# Fitting a nanobody to a putative bacteriocin transport accessory protein

A surface that mixes nonpolar side chains with carboxylates poses an awkward chemical problem. Covering the greasy parts releases water favorably, but any acid buried along the way needs a new partner. Here the surface belongs to a putative bacteriocin transport accessory protein from Ignavigranum ruoffiae, possibly a single domain of it, and the binder is a 116-residue nanobody. Every structure and every effect on binding described here is computed, not measured.

Target sequence: MKKSNKIILLLIALSMLVISNQSQYHLIDDVYASSSAEDIDKIVEIDDKLKFKDMDKNEKEKLYKEYDKITSSSKDKRIATDYSQVKEIESENDYNQLIEKSKKEPVIIYLGFNECPFCKSFIPKLNHLANEYDVELNYYNTNKRIDDSNYLDVIKFFDIETVPHAFVIKDEKIITKLNEESTMNDMETFLVDFNKLDK

Starting nanobody: EVKLVESGGGLVQPGGSLRLSCAASGSGFFPGTMGWYRQTPGKQRDLVADINTAGRTNYGDSVKGRFTISRDNTKNTVYLQMNSLKPEDTAVYYCYGKNLKGFDYWGQGTQVTVSS

This is the structural model for those sequences.
Amino acid sequence: MKKSNKIILLLIALSMLVISNQSQYHLIDDVYASSSAEDIDKIVEIDDKLKFKDMDKNEKEKLYKEYDKITSSSKDKRIATDYSQVKEIESENDYNQLIEKSKKEPVIIYLGFNECPFCKSFIPKLNHLANEYDVELNYYNTNKRIDDSNYLDVIKFFDIETVPHAFVIKDEKIITKLNEESTMNDMETFLVDFNKLDK
Amino acid sequence: EVKLVESGGGLVQPGGSLRLSCAASGSGFFPGTMGWYRQTPGKQRDLVADINTAGRTNYGDSVKGRFTISRDNTKNTVYLQMNSLKPEDTAVYYCYGKNLKGFDYWGQGTQVTVSS
């Protein structure tokens, strides 16, 4: 009776711990999902007049942390070609010429597709900084390019399983890269280092 | 890592309908082809349907006109609407995915049984 009551109380307590942990996980997850889902899945809006490279370091890092919370923009209707620094690669030949150009000067290739929610949070951040650093972003749309005869070779060269990614290419080699987990500090470093490469 | 999780299988009478779903999870988006294969005992897995992230579809000949595949890229989920089910559709249905690098991923499978 006493051992049976302890087992029942332990199972009720474990169920309450599981329910409480699940309810606390749901409440924490709902609170974090409500505030983090709003923060995680939100349209990225950066004032075109905002200049991060001229900003106080502490103020910049504070703003970067706010933008870094946004990792998905599922409701954003904009696509990568709506951004000023983005130039779409429109053919297999355009891609091949860009890789050949990399023998003379470094280039950036951004890989994504128009409907990708992670791409839609990634590209507004990278483009804003690319505009500040006067850097062109060459856009490889994996959905539009999927029928190119070199498509699998391109994917194999970049060694990617998912999008978004961005790569600095020089002399037909990958120098640095970004992915969907990259922070605004990572993006800034990526662009600063790109501009330091001999052109 | 990509992980595929199926749901929606079961027992249904001939002429009935089922809807399968498969969610891909993992870091980033899974921009490859997703779809469904099926297997009966003693046979190879056969393509039922697949769809890429651009919405391009392929169907096995035996299911054309009866089955419809669709994809929600925002949820990284593929759906198979199976109508006018026949006893010959009885199989284990495997969610299938191919990532950008061409690596195949398989779900655990879900049983579909069409029997009176």

Numbering runs sequentially along each chain, without an antibody scheme. A script chooses the substitutions, always in the nanobody, and each round is compared with the current lead, the best design up to that point.

## Round 1

Gly28Arg/Gly32Phe/Phe103Val changes two positions in CDR1 and one in CDR3. The starting nanobody has no reliable placement on the target, so the old residues have no contacts to describe.

Predicted affinity rises sharply, and this design becomes the current lead. Arg28 lies against the target's Glu180 and Glu181, Phe32 rests on its Ile146, and Val103 finds no consistent partner. A cation beside acids and a ring on an aliphatic side chain are both sensible pairings, though the three substitutions cannot be credited separately.

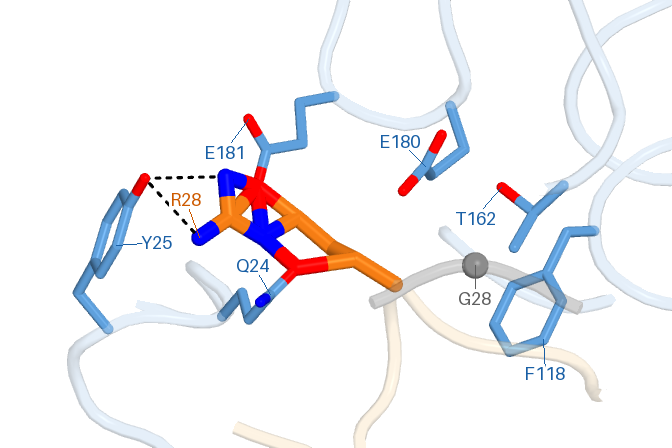
Gly28Arg near the target's Phe118, Thr162, Glu180 and Glu181, with the old side chain gray, the new one orange and target residues blue. Each close-up shows one of several predicted models, with close polar atoms joined by dashes; the discussion ignores those that don't recur across predictions.

## Round 2

Arg28Trp/Phe30Leu alters two CDR1 residues. Arg28 sits against the target's Glu180 and Glu181, while Phe30 touches its Phe113.

The pair is predicted to be neutral, and the lead stays. Trp28 covers the same glutamates and hydrogen bonds to Glu181. Leu30 reaches the target's Phe113, Cys116 and Phe118, and its backbone bonds to Thr162. A gain at one position may offset a loss at the other, or both may matter little.

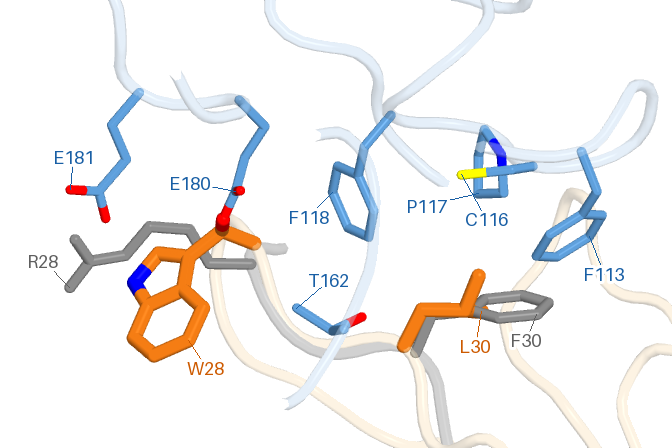
Arg28Trp/Phe30Leu with the target's Phe113, Cys116, Phe118, Thr162, Glu180 and Glu181.

## Round 3

Arg28Gly/Phe30Ile revisits those positions, removing the arginine from the target's glutamate pair and replacing the ring that touches its Phe113.

This is predicted to boost binding, and both substitutions pass into the new lead. Gly28 only grazes the target, but Ile30 nestles against its Phe113, Cys116, Pro117 and Phe118, with a backbone hydrogen bond to Thr162. A compact, branched hydrocarbon plausibly suits this patch better than phenylalanine, although the glycine could also help by freeing the loop.

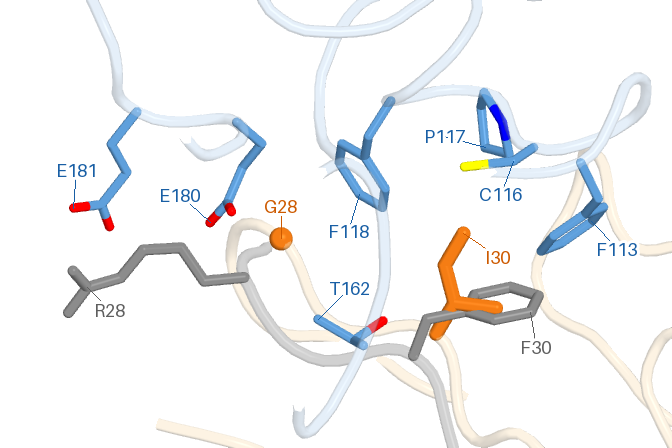
Phe30Ile and Arg28Gly with the target's Phe113, Cys116, Pro117, Phe118, Thr162 and Glu180.

## Round 4

Ile30Glu/Ala54His/Arg56Trp spans CDR1 and CDR2. Ile30 occupies the target's Phe113 patch, Ala54 touches its Asn143, and Arg56 forms a salt bridge with its Asp147.

The combination is predicted to be strongly deleterious and is dropped. No dependable complex emerges. Putting a carboxylate on a nonpolar patch is a likely cost, as is giving up the ion pair, but the histidine may contribute too.

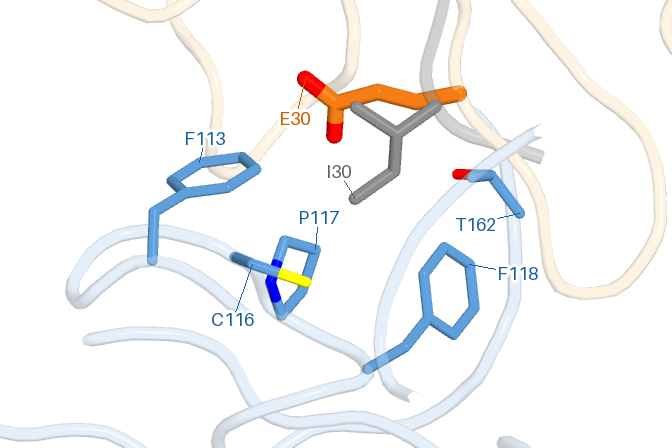
Ile30Glu, overlaid on the lead's pose, with the target's Phe113, Cys116, Pro117 and Phe118.

## Round 5

Gly28Arg/Phe29Ile changes two CDR1 neighbors with little hold on the target. Gly28 skims its Phe118, Thr162 and Glu180, and Phe29 just brushes Phe118.

Predicted affinity rises, and the lead takes both substitutions. Arg28 now forms salt bridges with the target's Asp39 and Glu181, hydrogen bonds to the Glu180 backbone, and lies along Thr71 and Phe118. Ile29 packs against the target's Thr162, while Ile30 gives up its contact with Cys116. This arginine does much more than it did in round 1, which suggests that the isoleucines beside it help position it among the acids.

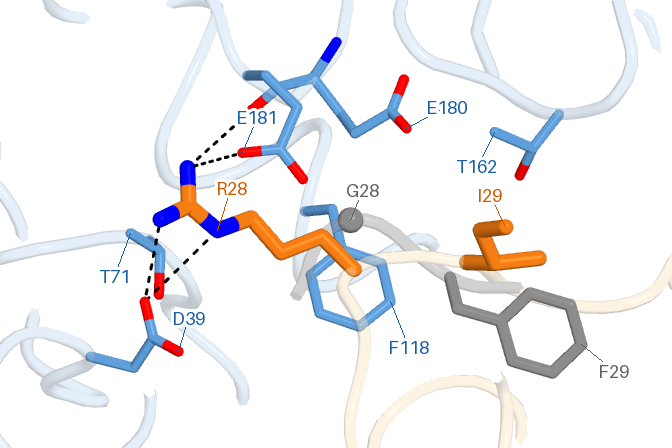
Gly28Arg/Phe29Ile, with the previous binder overlaid on the new pose, near the target's Asp39, Phe118, Thr162, Glu180 and Glu181.

## Round 6

Arg28Thr/Thr53Tyr replaces the arginine bridging the target's Asp39 and Glu181. It also replaces a CDR2 threonine that touches the target's Phe113 and hydrogen bonds to Asn143 through both backbone and side chain.

These changes are predicted to diminish binding severely, so the lead is kept. The variant has no trustworthy pose. Threonine cannot reproduce the salt bridges, but an earlier lead managed with glycine at 28, so crowding by Tyr53 is also a reasonable suspect.

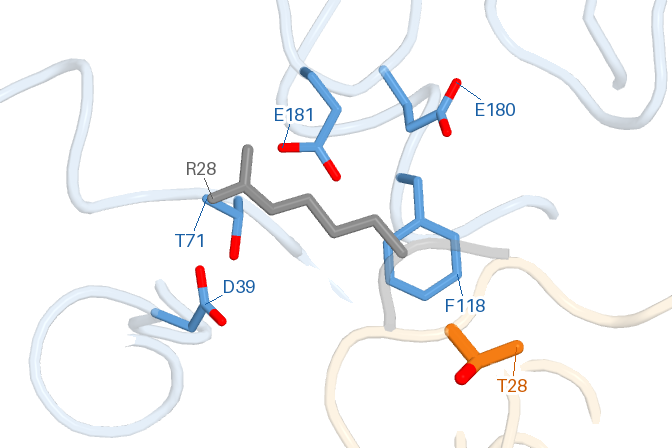
Arg28Thr, overlaid on the lead's pose, with the target's Asp39, Thr71, Glu180 and Glu181.

## Round 7

Phe32Asn/Leu100Asn/Lys101Val alters the ring on the target's Ile146 and two CDR3 residues. Leu100 packs against the target's Ile155, Ile160, Glu161 and Thr162, and pairs backbone to backbone with Glu161. Lys101 runs along the target's Asp159, Ile160 and Glu161, forming a salt bridge with Asp159.

Predicted affinity falls steeply, and none of the three is retained. The nanobody can no longer be placed with confidence. Two hydrophobic contacts turn polar and a charge pair disappears, any of which might be responsible.

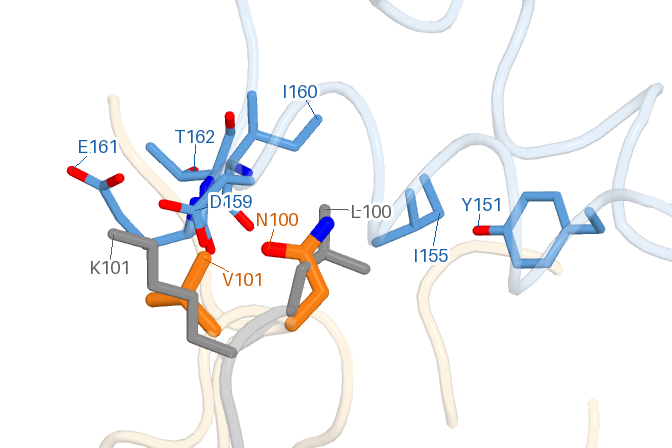
Leu100Asn/Lys101Val, overlaid on the lead's pose, with the target's Ile155, Asp159, Ile160 and Glu161.

## Round 8

In Ile29Phe/Lys101His, the outgoing isoleucine touches the target's Thr162 and the outgoing lysine pairs with its Asp159.

The result is predicted to be strongly deleterious, leaving the lead unchanged. Again there is no settled pose. Histidine is shorter than lysine and mostly uncharged at neutral pH, so it is probably a poor partner for the aspartate. Earlier leads carried Phe29, which points toward position 101 without isolating it.

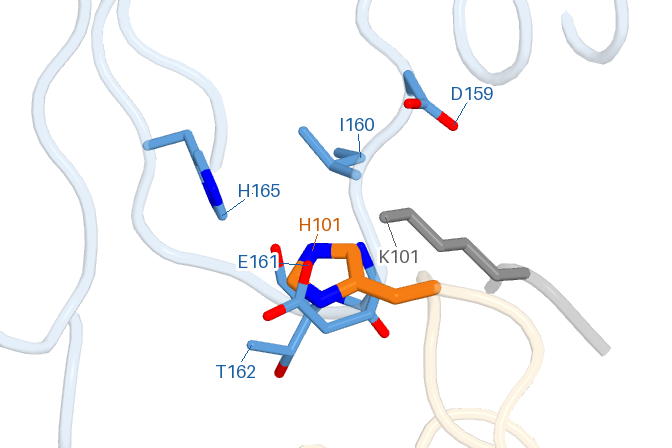
Lys101His, overlaid on the lead's pose, with the target's Asp159, Ile160 and Glu161.

## Round 9

Ser27Thr/Ile30Ser modifies CDR1. Ser27 scarcely meets the target's Phe118, whereas Ile30 packs on Phe113 and Phe118 and bonds through its backbone to Thr162.

Predicted affinity drops a long way, and the variant is set aside. The binder shifts, leaving Thr27 grazing the target's Thr162 and Ser30 touching only Phe118. The binder's Pro31, Ala54 and Asn73 pick up contacts, but Ile29 and Phe32 lose theirs and Arg28 loses its backbone hydrogen bond to the target's Glu180. Serine seems too small and polar to hold the loop on the aromatic patch.

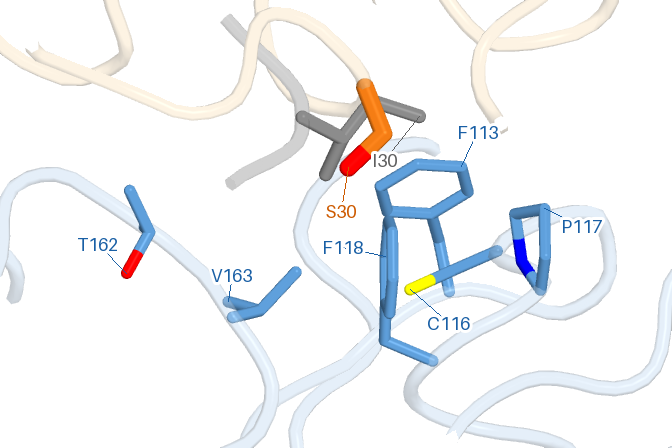
Ile30Ser with the target's Phe113, Cys116, Phe118 and Thr162.

## Round 10

Arg28Gly/Ala54Gly removes two side chains: the arginine among the target's acids, and a CDR2 methyl group against its Asn143 and Ile146.

This is predicted to diminish binding greatly, and the lead stands. No credible pose is found. Gly28 was acceptable in round 3, so either the arginine matters more beside Ile29, or losing the methyl and loosening CDR2 is costly, or both.

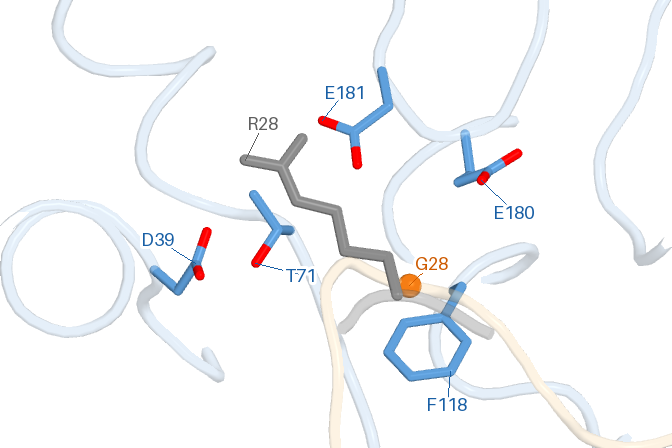
Arg28Gly, overlaid on the lead's pose, with the target's Asp39, Phe118, Glu180 and Glu181.

## Round 11

Ser27Ile/Ala54Leu/Leu100Arg enlarges a residue in each CDR. Ser27 is at the fringe of the target's Phe118, Ala54 meets its Asn143 and Ile146, and Leu100 sits against its Ile155 and Ile160.

Predicted affinity falls sharply, and the set is discarded. Without a reliable complex, the reasons are conjecture. Arg100 would bring charge onto two isoleucines, despite the acids nearby, and Leu54 may not fit where alanine does.

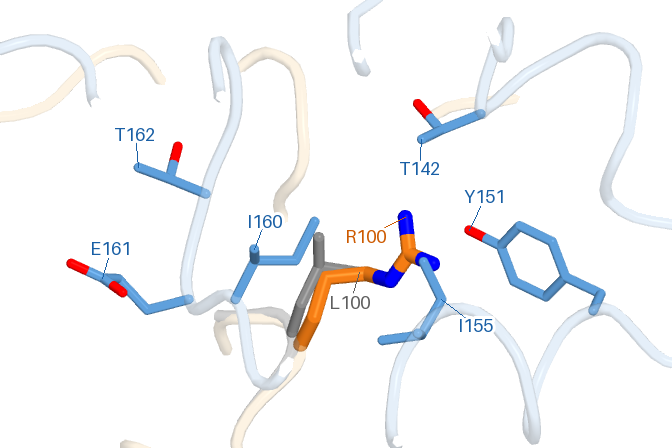
Leu100Arg, overlaid on the lead's pose, with the target's Tyr151, Ile155, Ile160 and Glu161.

## Round 12

Arg28Asn/Phe32Thr/Leu100Asn puts small polar residues in place of those contacting the target's Asp39 and Glu181, its Ile146, and its Ile155 and Ile160, respectively.

The trio is predicted to be highly deleterious and goes no further. In a shifted pose, Asn28 touches the target's Phe118 and Thr162 and hydrogen bonds to the Val163 backbone. Thr32 only brushes the target's Leu152, and Asn100 keeps just Ile155. The binder's Ile30 leaves both phenylalanines for the target's Thr142, Ile160 and Glu161. The new hydrogen bonds apparently cannot repay the lost salt bridges and hydrophobic packing.

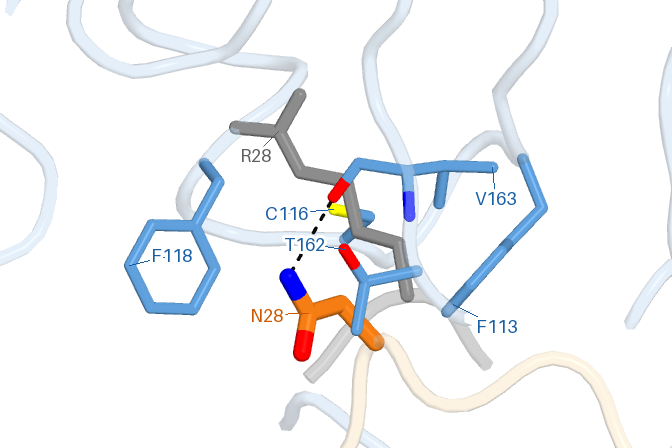
Arg28Asn, with the previous binder overlaid on the new pose, near the target's Phe118, Thr162 and Val163.

## Round 13

Ala54Ile/Leu100Tyr adds bulk at two places. Ala54 faces the target's Asn143 and Ile146, and Leu100 combines packing on Ile155 and Ile160 with a backbone bond to Glu161.

The pair is predicted to diminish binding markedly, so the lead holds. The nanobody docks differently, with Ile54 making no stable contact. Tyr100 lies against the target's Ile155, Lys156 and Asp159 and hydrogen bonds to Asp159, but the backbone pairing is gone. Either the larger CDR2 residue or the tyrosine's hydroxyl could be incompatible with the original seat.

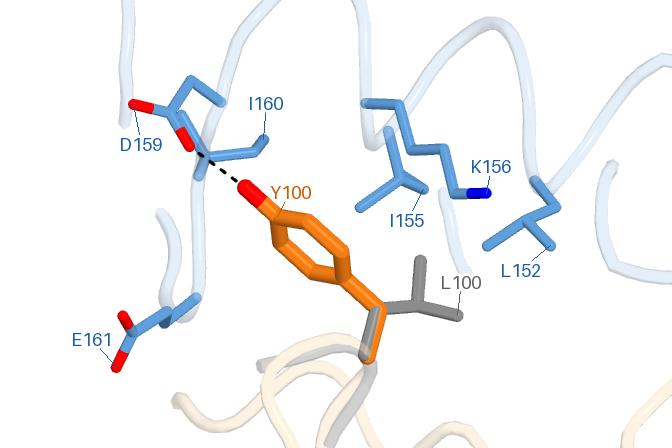
Leu100Tyr, with the previous binder overlaid on the new pose, near the target's Ile155, Lys156 and Asp159.

## Round 14

Phe32Met/Arg56Asp exchanges the ring on the target's Ile146 and the arginine paired with its Asp147.

Predicted affinity plunges, and neither substitution is kept. The variant lacks a convincing pose. Methionine preserves hydrophobicity, whereas Asp56 would turn an attraction into a repulsion, making the charge reversal the likelier cause.

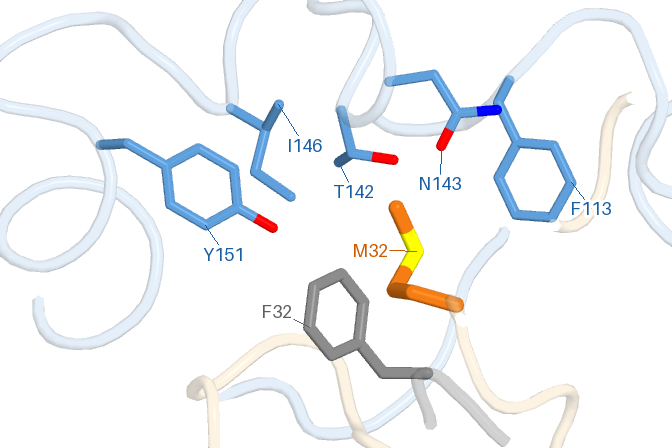
Phe32Met with the target's Phe113, Asn143, Ile146 and Tyr151.

## Round 15

Arg28His/Ile29Asp/Arg56Asn replaces the arginine at the target's Asp39 and Glu181, the isoleucine on its Thr162, and the arginine at its Asp147.

This is predicted to be strongly deleterious, and the lead is retained. His28 hydrogen bonds to the target's Glu180 and Glu181 but forms no salt bridge. Asp29 still touches the target's Thr162, now close to the like charge of Glu161, and Asn56 merely skims Ile146. Removing two cations and adding an anion probably suits this acidic surface poorly.

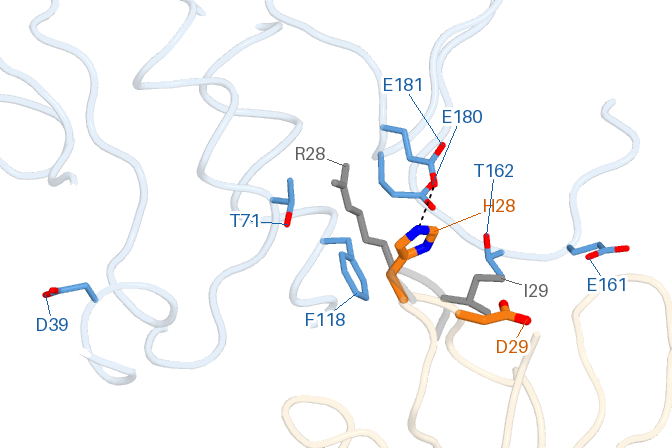
Arg28His/Ile29Asp with the target's Asp39, Glu161, Thr162, Glu180 and Glu181.

## Round 16

Ile30Leu/Arg56Gly/Leu100Phe changes the residue on the target's Phe113 and Phe118, the partner of its Asp147, and the residue against its Ile155 and Ile160.

Predicted affinity falls, though less drastically than in the preceding round, and the lead remains. Leu30 keeps the contacts of Ile30 and adds the target's Cys116. Phe100 preserves those of Leu100, including the backbone bond, and extends to the target's Thr142 and Val163. Gly56 has no steady partner. The missing salt bridge is the most visible loss, although broader hydrophobic contact need not mean a better fit.

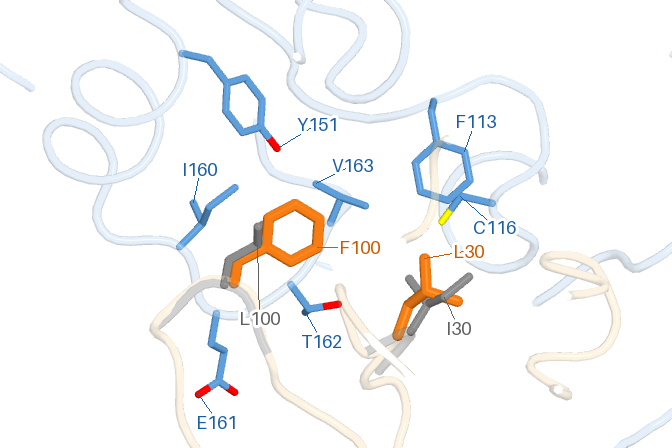
Leu100Phe and Ile30Leu with the target's Phe113, Cys116, Ile160, Glu161 and Thr162.

## What this target wants

The best design is the one from round 5, carrying Gly28Arg/Phe29Ile/Phe30Ile/Gly32Phe/Phe103Val. Its modelled interface is confident and its predicted binding far exceeds that of the start.

Final nanobody: EVKLVESGGGLVQPGGSLRLSCAASGSRIIPFTMGWYRQTPGKQRDLVADINTAGRTNYGDSVKGRFTISRDNTKNTVYLQMNSLKPEDTAVYYCYGKNLKGVDYWGQGTQVTVSS

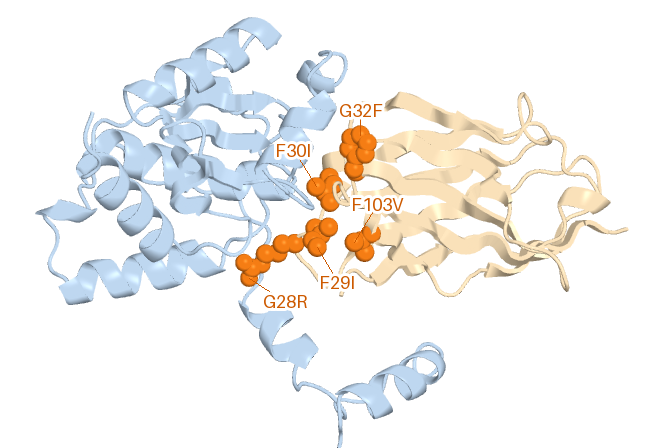
The whole final complex, with the target pale blue, the binder pale orange and side chains that differ from the start as orange spheres.

The predictions favor hydrophobic residues at binder positions 30 and 100: isoleucine on the target's Phe113 and Phe118, and leucine on its Ile155 and Ile160. Their backbones also hydrogen bond to the target's Thr162 and Glu161, respectively. The binder's Ile29 and Phe32 extend the packing to the target's Thr162 and Ile146.

Around that core, the predictions favor long cations, with Arg28 facing the target's Asp39 and Glu181, Arg56 its Asp147, and Lys101 its Asp159. Small residues appear to suit CDR2 near the target's Asn143, where Thr53 hydrogen bonds and Ala54 packs. The binder's Asn99 adds contact with the target's Glu161, and framework residues Asn73 and Thr74 with its Glu115.

The things to avoid, by these predictions, are polar or charged groups at 30 and 100, bulk at 53 and 54, acids facing the target's carboxylates, and loss of the salt bridges. Because every round changes several residues, the overall pattern is better supported than any single preference.